Side-chain changes in a minibinder against a phage tail assembly chaperone-like protein

An arginine at the very beginning of the target chain stood out at the binding site, offering a salt bridge on a surface otherwise rich in small polar residues, exposed backbone and scattered hydrophobic side chains. The target was a phage tail assembly chaperone-like domain-containing protein, possibly only one domain of it, with this sequence: MRFYSQTTQTTYLRGMHASMPDDAVEITDELYLAVIGNPPTGKVRAHDDRGLPYLVDTSEVVLDFAAPERDWRDTKLSSVMWLRERHRDQLEIGTATTLTGEQFKELLVYMQSLRDWPQSPDFPQAEHRPVAPSWIAEQTQ

The starting design was a three-helix minibinder of 74 residues: SDKEFVKKEFKNVEKNFYKHKKAGDLINMQYPLYNAVGYLEIPLEALKEAQKELLKVYEKMKKEFLEAVRKANQ

This is the structural model for those sequences.
């Protein structure tokens, strides 16, 4: 006999599993096959009031891309931090700066957009990531 | 037997994972991974060798899913 848990989004077999989640409810073989055992592409799971799954056309369910997207943001911010530090050091010692004043402003705006990225309504959609100034690739090679 | 049943169910999990991977359907690739974890939680002493085998398949699918997520995030 097969049970489904909305919390884990998988099934459990009475007599084979030692335990199952507290929210597990019995699922028919027909519903299991339609949603879990042989699902179509391009549909996503929704859940009814009993915690049983059904399929909808909408893709409003977002995978948890948040953790890897935060990692991308942290890595990217770290990778350009040295450009800010170099510019400030050059100004402090009075030598010619490698970045122009305009490039430095663009860098600071980009770094701030990276810091704010997790709070964006577009987060964690990678296609909406803050766009680096084009000249940064030449600096980091 | 319980061993053959679990292996058959897990083979279907594998089939669904690669179907969704081929279609580029990242949302639906996650569900076979949840199902795989469920089958690996069955505590059967007679399944120890089968469980090692299925764990390798799960780890491969998990690695491929995480790679697909990274590519989507580039």
């Amino acid at each position: 006999m097969r049970f489904y848990s909305q919390t884990t989004q998988t099934t459990y077999l009475r007599g084979m599993h030692a335990s199952m989640p507290d929210d597990a409810v019995e699922i028919t073989d027909e519903l299991y096959l339609a949603v879990i055992g042989n699902p179509p592409t391009g549909k996503v799971r929704a859940h009814d009031d009993r915690g049983l799954p059904y399929l909808v056309d909408t893709s409003e369910v977002v995978l948890d891309f948040a953790a890897p997207e935060r990692d991308w943001r942290d890595t990217k911010l770290s990778s350009v931090m040295w450009l800010r530090e170099r510019h400030r050091d050059q100004l402090e010692i009075g030598t010619a700066t490698t970045l122009t004043g305009e490039q430095f402003k663009e860098l600071l705006v980009y770094m701030q957009s990276l810091r704010d990225w997790p709070q964006s309504p577009d987060f964690p959609q990678a296609e909406h990531r803050p766009v680096a100034p084009s000249w940064i690739a030449e600096q980091t090679q | 037997s319980d061993k053959e049943f679990v292996k058959k169910e897990f083979k279907n999990v594998e089939k669904n994972f690669y179907k969704h991977k081929k279609a580029g359907d990242l949302i639906n690739m996650q569900y076979p991974l949840y199902n795989a974890v469920g089958y690996l939680e069955i505590p059967l002493e007679a399944l120890k060798e089968a469980q090692k085998e299925l764990l390798k398949v799960y780890e491969k699918m998990k690695k491929e899913f995480l790679e697909a997520v990274r590519k989507a995030n580039q």

All structures and effects on binding were computed with a model, and none was measured. In the starting complex, binder helix 1 ran from target M16 to the target loop spanning G37 to G42, with binder E9 pairing with the arginine, R2. Helix 2 met target Q9, T10, H17 and K43 to R45, while helix 3 reached target F65. Each variant was made from the best design so far, the incumbent, and its changes were carried forward only if predicted binding improved.

(1) P43→E replaced a binder loop proline that grazed target M16, H17 and A18. The variant was predicted to engage the target less strongly than the incumbent did. No reliable pose emerged, so its contacts could not be read. Proline restricts the backbone, and it may have held the neighbouring binder I42 against target M16 and H17.

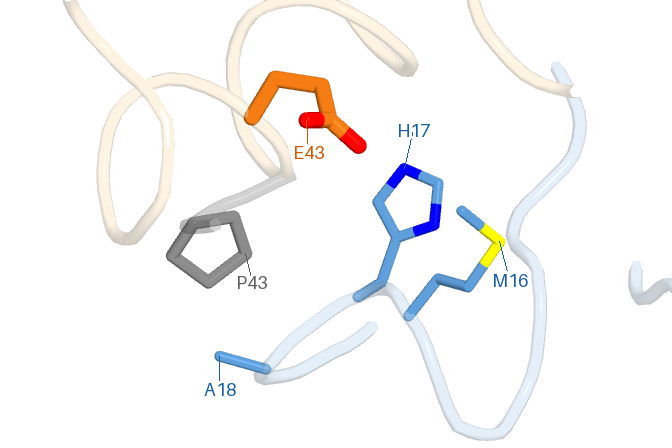
P43→E, with the variant laid onto the earlier pose, showing the old side chain in gray, the new one in orange and target M16, H17 and A18 in blue. Here and below, any dashes link polar atoms that lie close in one sampled model; the description keeps to bonds found in a majority of the models.

(2) Y34→G/V69→A removed a helix 2 tyrosine that rested on target Q9 and shortened a helix 3 valine that lay against target F65. The variant's predicted binding underperformed the incumbent's, and the complex could not be modelled with confidence. Lost packing or a helix loosened by glycine could have been responsible, but the two changes were not separated.

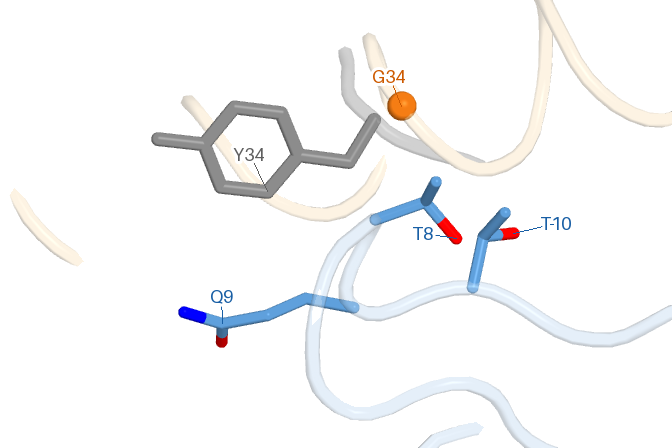
Y34→G beside target T8, Q9 and T10.

(3) V69→M put a longer, flexible side chain in place of the valine touching target F65. Predicted recognition of the target was essentially intact, and the incumbent stayed. The methionine reached target L63 and P68 as well as F65, and binder L66 gained contact with target D71. The wider footprint apparently added little in this region.

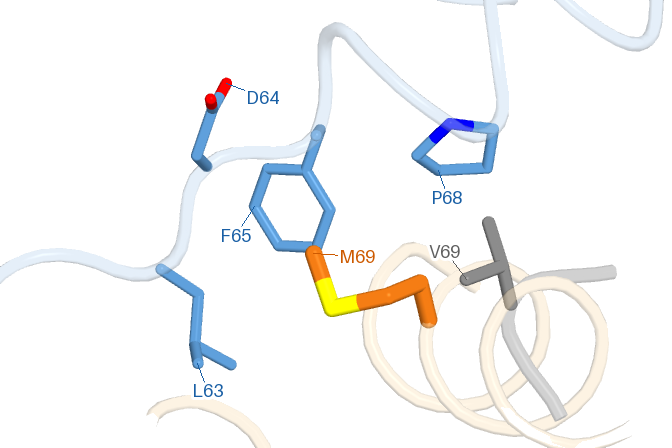
V69→M beside target L63, D64, F65 and P68.

(4) V69→L substituted leucine for the same valine against target F65. The computed verdict was largely unchanged binding, so valine remained. Leucine lay against target L63 and F65. As with methionine, the position seemed to accept a larger hydrophobic side chain without rewarding it.

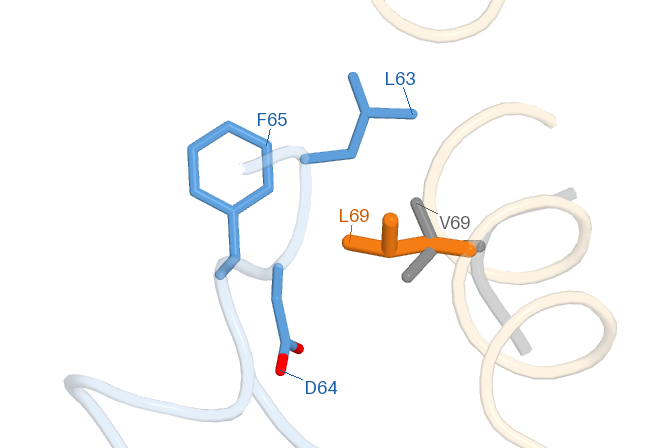
V69→L near target L63, D64 and F65, with the old binder laid onto the new pose.

(5) Q30→A trimmed a helix 2 glutamine that had no persistent contact with the target. The variant was predicted to engage the target about as strongly as the incumbent did and was not kept. Alanine likewise found no partner, suggesting that the amide was dispensable. Elsewhere, binder K19 exchanged packing on target T41 for a hydrogen bond to target N38, and binder H20 bonded to the backbone of target P39.

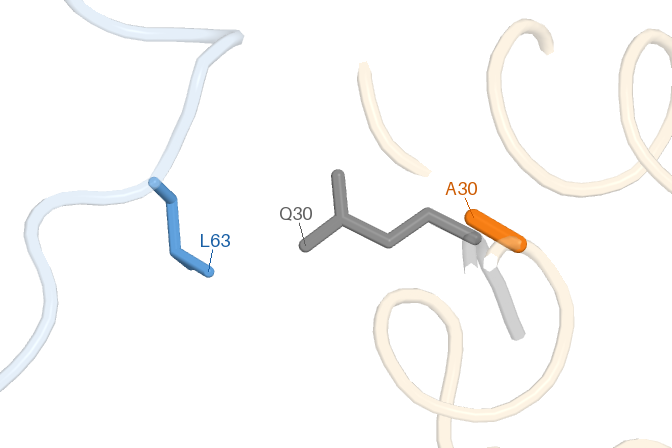
Q30→A near target L63.

(6) A72→W placed a bulky aromatic ring near the end of helix 3, where alanine had made no lasting target contact. The variant's modelled binding roughly paralleled the incumbent's, and alanine stayed. Tryptophan did not settle against the target either, which probably explained its lack of effect.

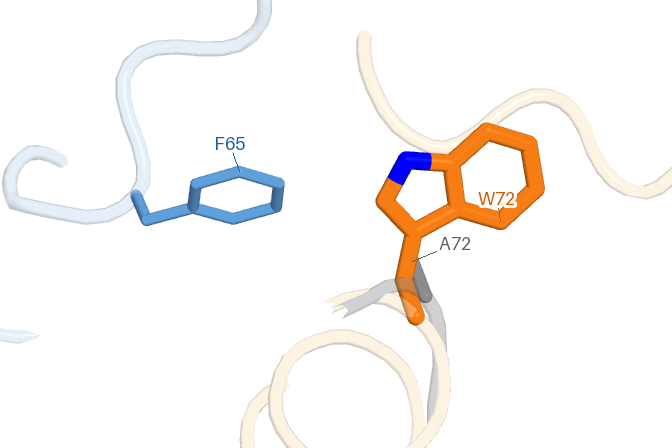
A72→W near target F65, with the old binder laid onto the new pose.

(7) N16→Q/A46→E lengthened a helix 1 asparagine that hydrogen-bonded to the backbone of target G37 and added a charge at a helix 3 position outside the interface. Predicted recognition was better, and the variant became the incumbent. Binder Q16 lay against target G37 and N38 and hydrogen-bonded to N38, which also gained a bond from binder K19. Binder E46 had no regular partner. The longer amide plausibly fitted the target loop better, although neither change was tested alone.

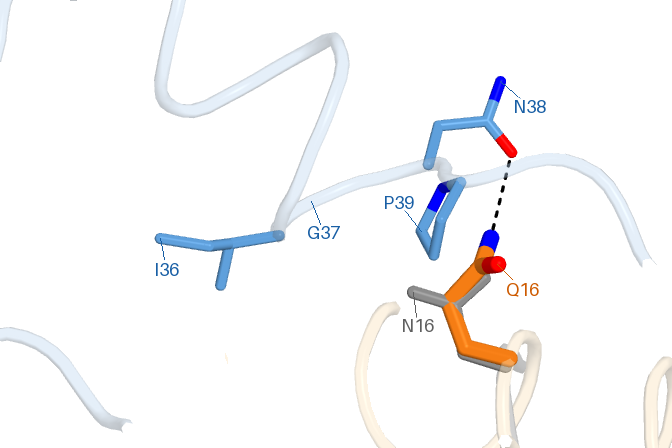
N16→Q beside target I36, G37, N38 and P39.

(8) L26→A shortened a leucine at the start of helix 2 that leaned on target L63. The computed verdict was essentially unchanged binding, and leucine was retained. Alanine lost that contact and binder I27 parted from target V61, while binder F65 met the target's own F65. The leucine's packing was therefore probably minor or readily replaced.

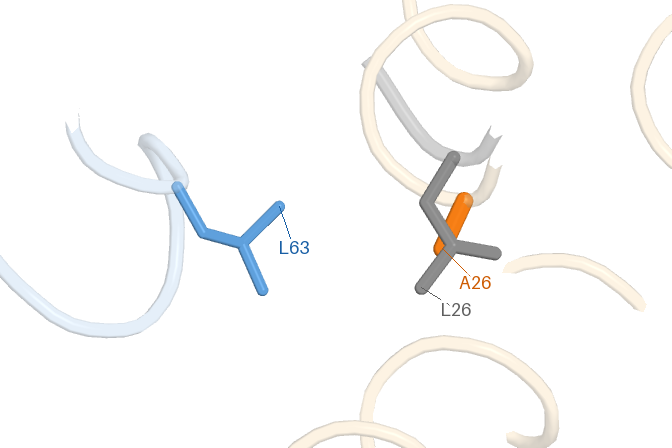
L26→A beside target L63.

(9) Y34→T exchanged the tyrosine resting on target Q9 for a small, branched residue. The variant was predicted to engage the target about as strongly as the incumbent did, so tyrosine stayed. Threonine touched target T10 instead, and binder I27 again lost target V61. The ring thus appeared unnecessary, at least when a smaller side chain could still meet this strand.

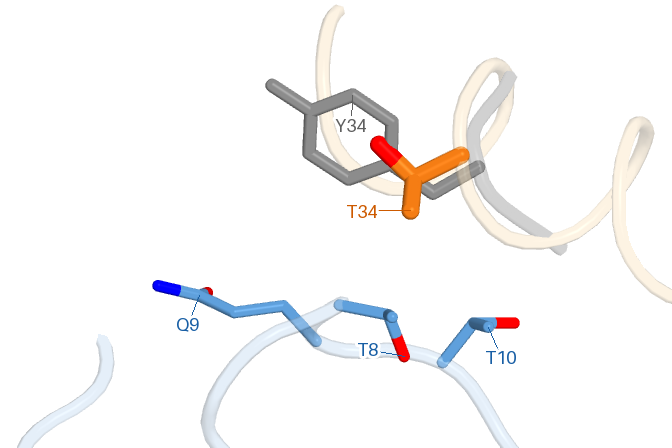
Y34→T beside target T8, Q9 and T10.

(10) E41→K reversed the charge of a helix 2 glutamate that brushed target Y12 and H17. The variant's predicted binding outperformed the incumbent's, and the change was carried forward. Lysine only skimmed target H17, while binder L66 gained a distant contact with target Q125. The local contacts did not explain the gain, though a positive charge may have suited a target that is acidic overall.

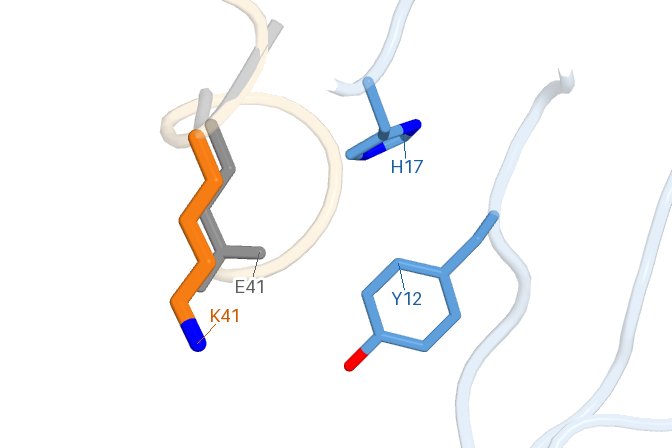
E41→K beside target Y12 and H17.

(11) N35→D converted a helix 2 amide, hydrogen-bonded to target T10, into a carboxylate of similar size. Recognition of the target was predicted to be better, making this the new incumbent. Aspartate kept the bond to T10. A charged acceptor may have made that bond more favorable, since the partner itself had not changed.

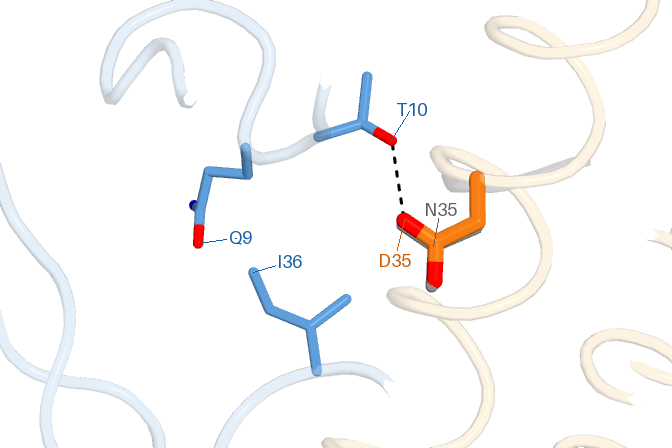
N35→D beside target Q9, T10 and I36.

(12) E9→M/Q30→E replaced the glutamate that paired with target R2 and hydrogen-bonded to target Y32, together with a glutamine that now grazed target F65. The computed verdict was greatly reduced binding, with no dependable pose. Methionine cannot form a salt bridge, so loss of the pairing with R2 was a likely cause. The new charge at binder position 30 could also have contributed.

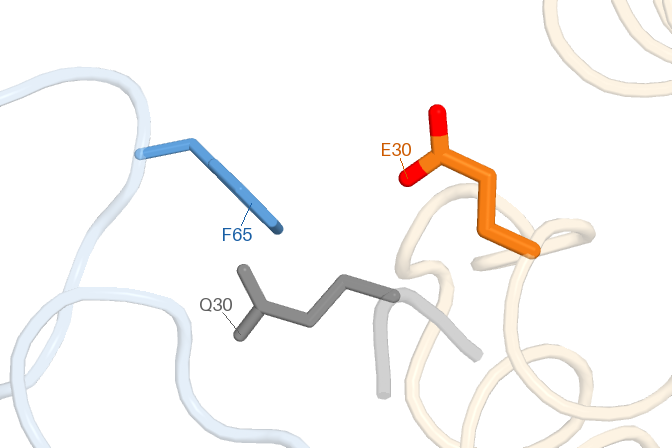
Q30→E near target F65, with the variant laid onto the earlier pose.

(13) P43→E was made again, now in the updated incumbent, where the proline still lightly touched target M16, H17 and A18. The variant was predicted to engage the target far less strongly than the incumbent did, and again it could not be placed reliably. A loss in both backgrounds suggested that this binder loop needed proline's rigidity, tolerated a negative charge poorly, or both.

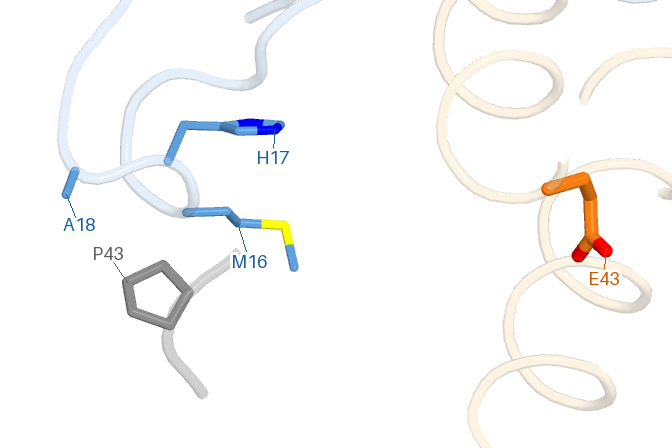
P43→E near target M16, H17 and A18, with the variant laid onto the earlier pose.

(14) D2→E/Y31→Q lengthened a helix 1 aspartate touching target M16 and replaced a helix 2 tyrosine lying against target R45. The variant's predicted binding underperformed the incumbent's by a wide margin. Binder E2 still touched M16, and binder Q31 both contacted and hydrogen-bonded to R45. However, binder E9 lost its bond to target Y32, and binder Y34 left target Q9. An aromatic face against arginine may have been worth more than the new hydrogen bond, but the effect of Y31→Q was not isolated.

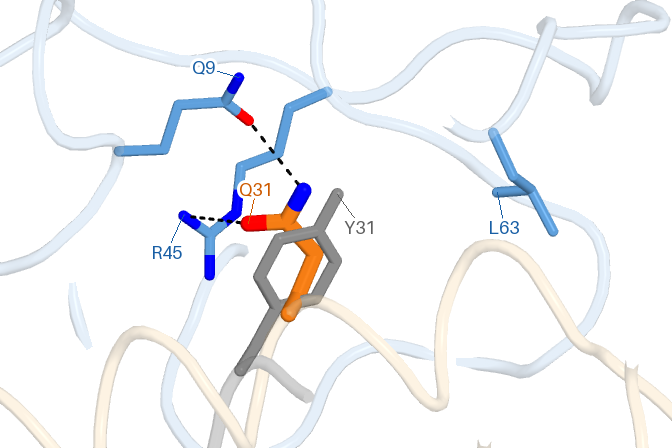
Y31→Q beside target Q9, R45 and L63.

(15) E49→K reversed a charge on helix 3, at a position with no sustained target contact. Predicted recognition was poorer, and glutamate was retained. Lysine also stayed clear of the target, while the bond from binder E9 to target Y32 disappeared. The effect was presumably indirect, perhaps through charge interactions within the binder, and it argued against any general benefit from positive charge.

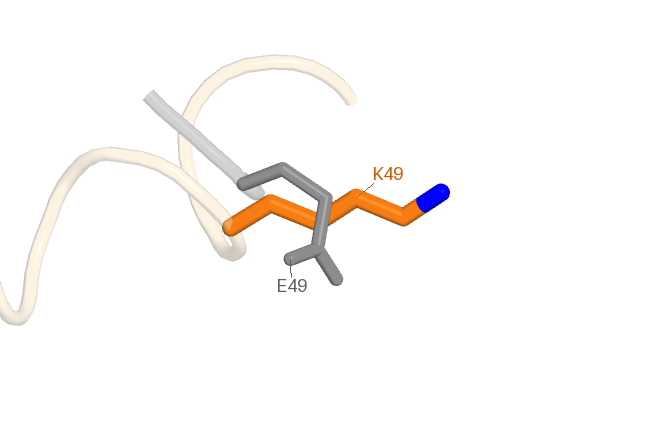
E49→K, with no target residue close enough to be drawn.

(16) Q30→A was repeated in the current incumbent, whose glutamine brushed target F65. The computed verdict was again about unchanged binding, and glutamine stayed. Alanine had no stable contact, binder K19 no longer rested on target T41, and binder E9 lost its bond to target Y32. That bond therefore seemed dispensable and was unlikely by itself to explain the two preceding results.

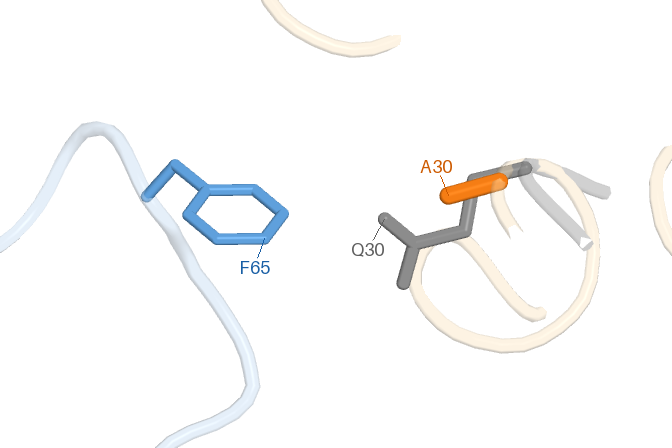
Q30→A near target F65.

(17) L54→F enlarged a helix 3 leucine that lay away from the target. The variant was predicted to engage the target more strongly than the incumbent did and took its place. Phenylalanine also remained outside the interface, and binder Y39 lost its hydrogen bond to target R2. These contacts did not account for the gain, although better packing among the binder's helices was one possibility.

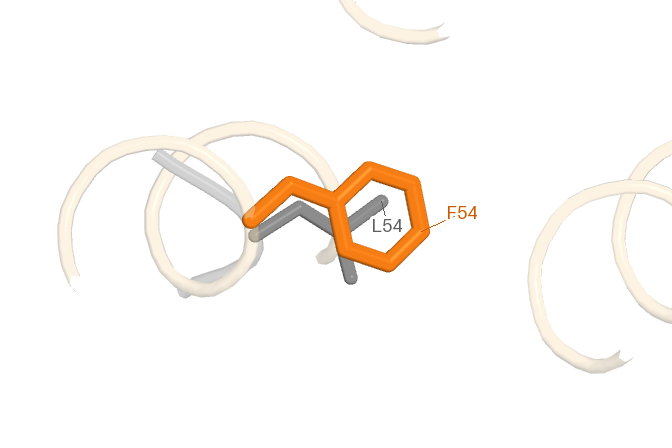
L54→F, with no target residue near enough to be shown.

(18) K19→H replaced a helix 1 lysine that hydrogen-bonded to target N38 and the backbone of target P39 while lying along target T41. The variant's modelled binding greatly underperformed the incumbent's, and no trustworthy pose was obtained. Histidine is shorter, stiffer and mostly uncharged, so it probably could not span this loop as lysine had.

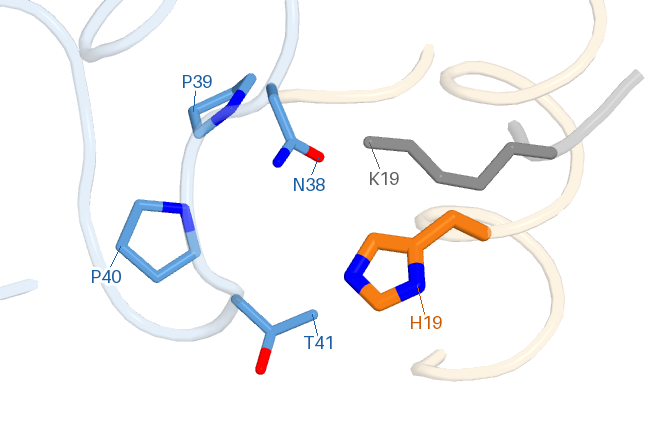
K19→H beside target N38, P39, P40 and T41.

The best design overall was variant 17, which carried N16→Q/N35→D/E41→K/A46→E/L54→F. Its interface was modelled with confidence, and its predicted binding was far better than that of the starting design. Its sequence was: SDKEFVKKEFKNVEKQFYKHKKAGDLINMQYPLYDAVGYLKIPLEELKEAQKEFLKVYEKMKKEFLEAVRKANQ

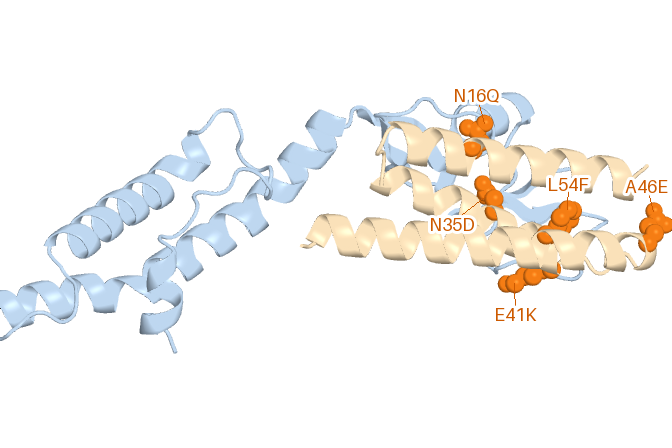
The final complex, with the target in pale blue, the binder in pale orange and the side chains that differ from the start as orange spheres.

Taken together, the predictions favored a binder that followed the target from G37 to K43 with hydrogen bonds, largely to backbone. Binder N12, Q16, K19, D25 and N28 supplied these, with lysine strongly preferred to histidine at 19 and glutamine at 16 favored in combination with E46. They also favored carboxylates at binder position 35, facing target T10, and probably at 9, facing target R2, along with an aromatic ring at 31 against target R45. The evidence for 9 and 31 came only from paired changes. Hydrophobic binder F5, I27 and I42 covered target L13, M16, H17 and V44 between them, but were never varied.

Beyond these main contacts, the predictions favored lysine at binder position 41, proline at 43, glutamate at 49 and phenylalanine at 54, so residues that scarcely met the target could still matter. Positions 26, 30 and 34 tolerated the smaller residues tried singly, and extra bulk at 69 or 72 earned nothing. The changes to avoid, on the modelled evidence, were K19→H, P43→E and E49→K, and the pairs E9→M/Q30→E, D2→E/Y31→Q and Y34→G/V69→A.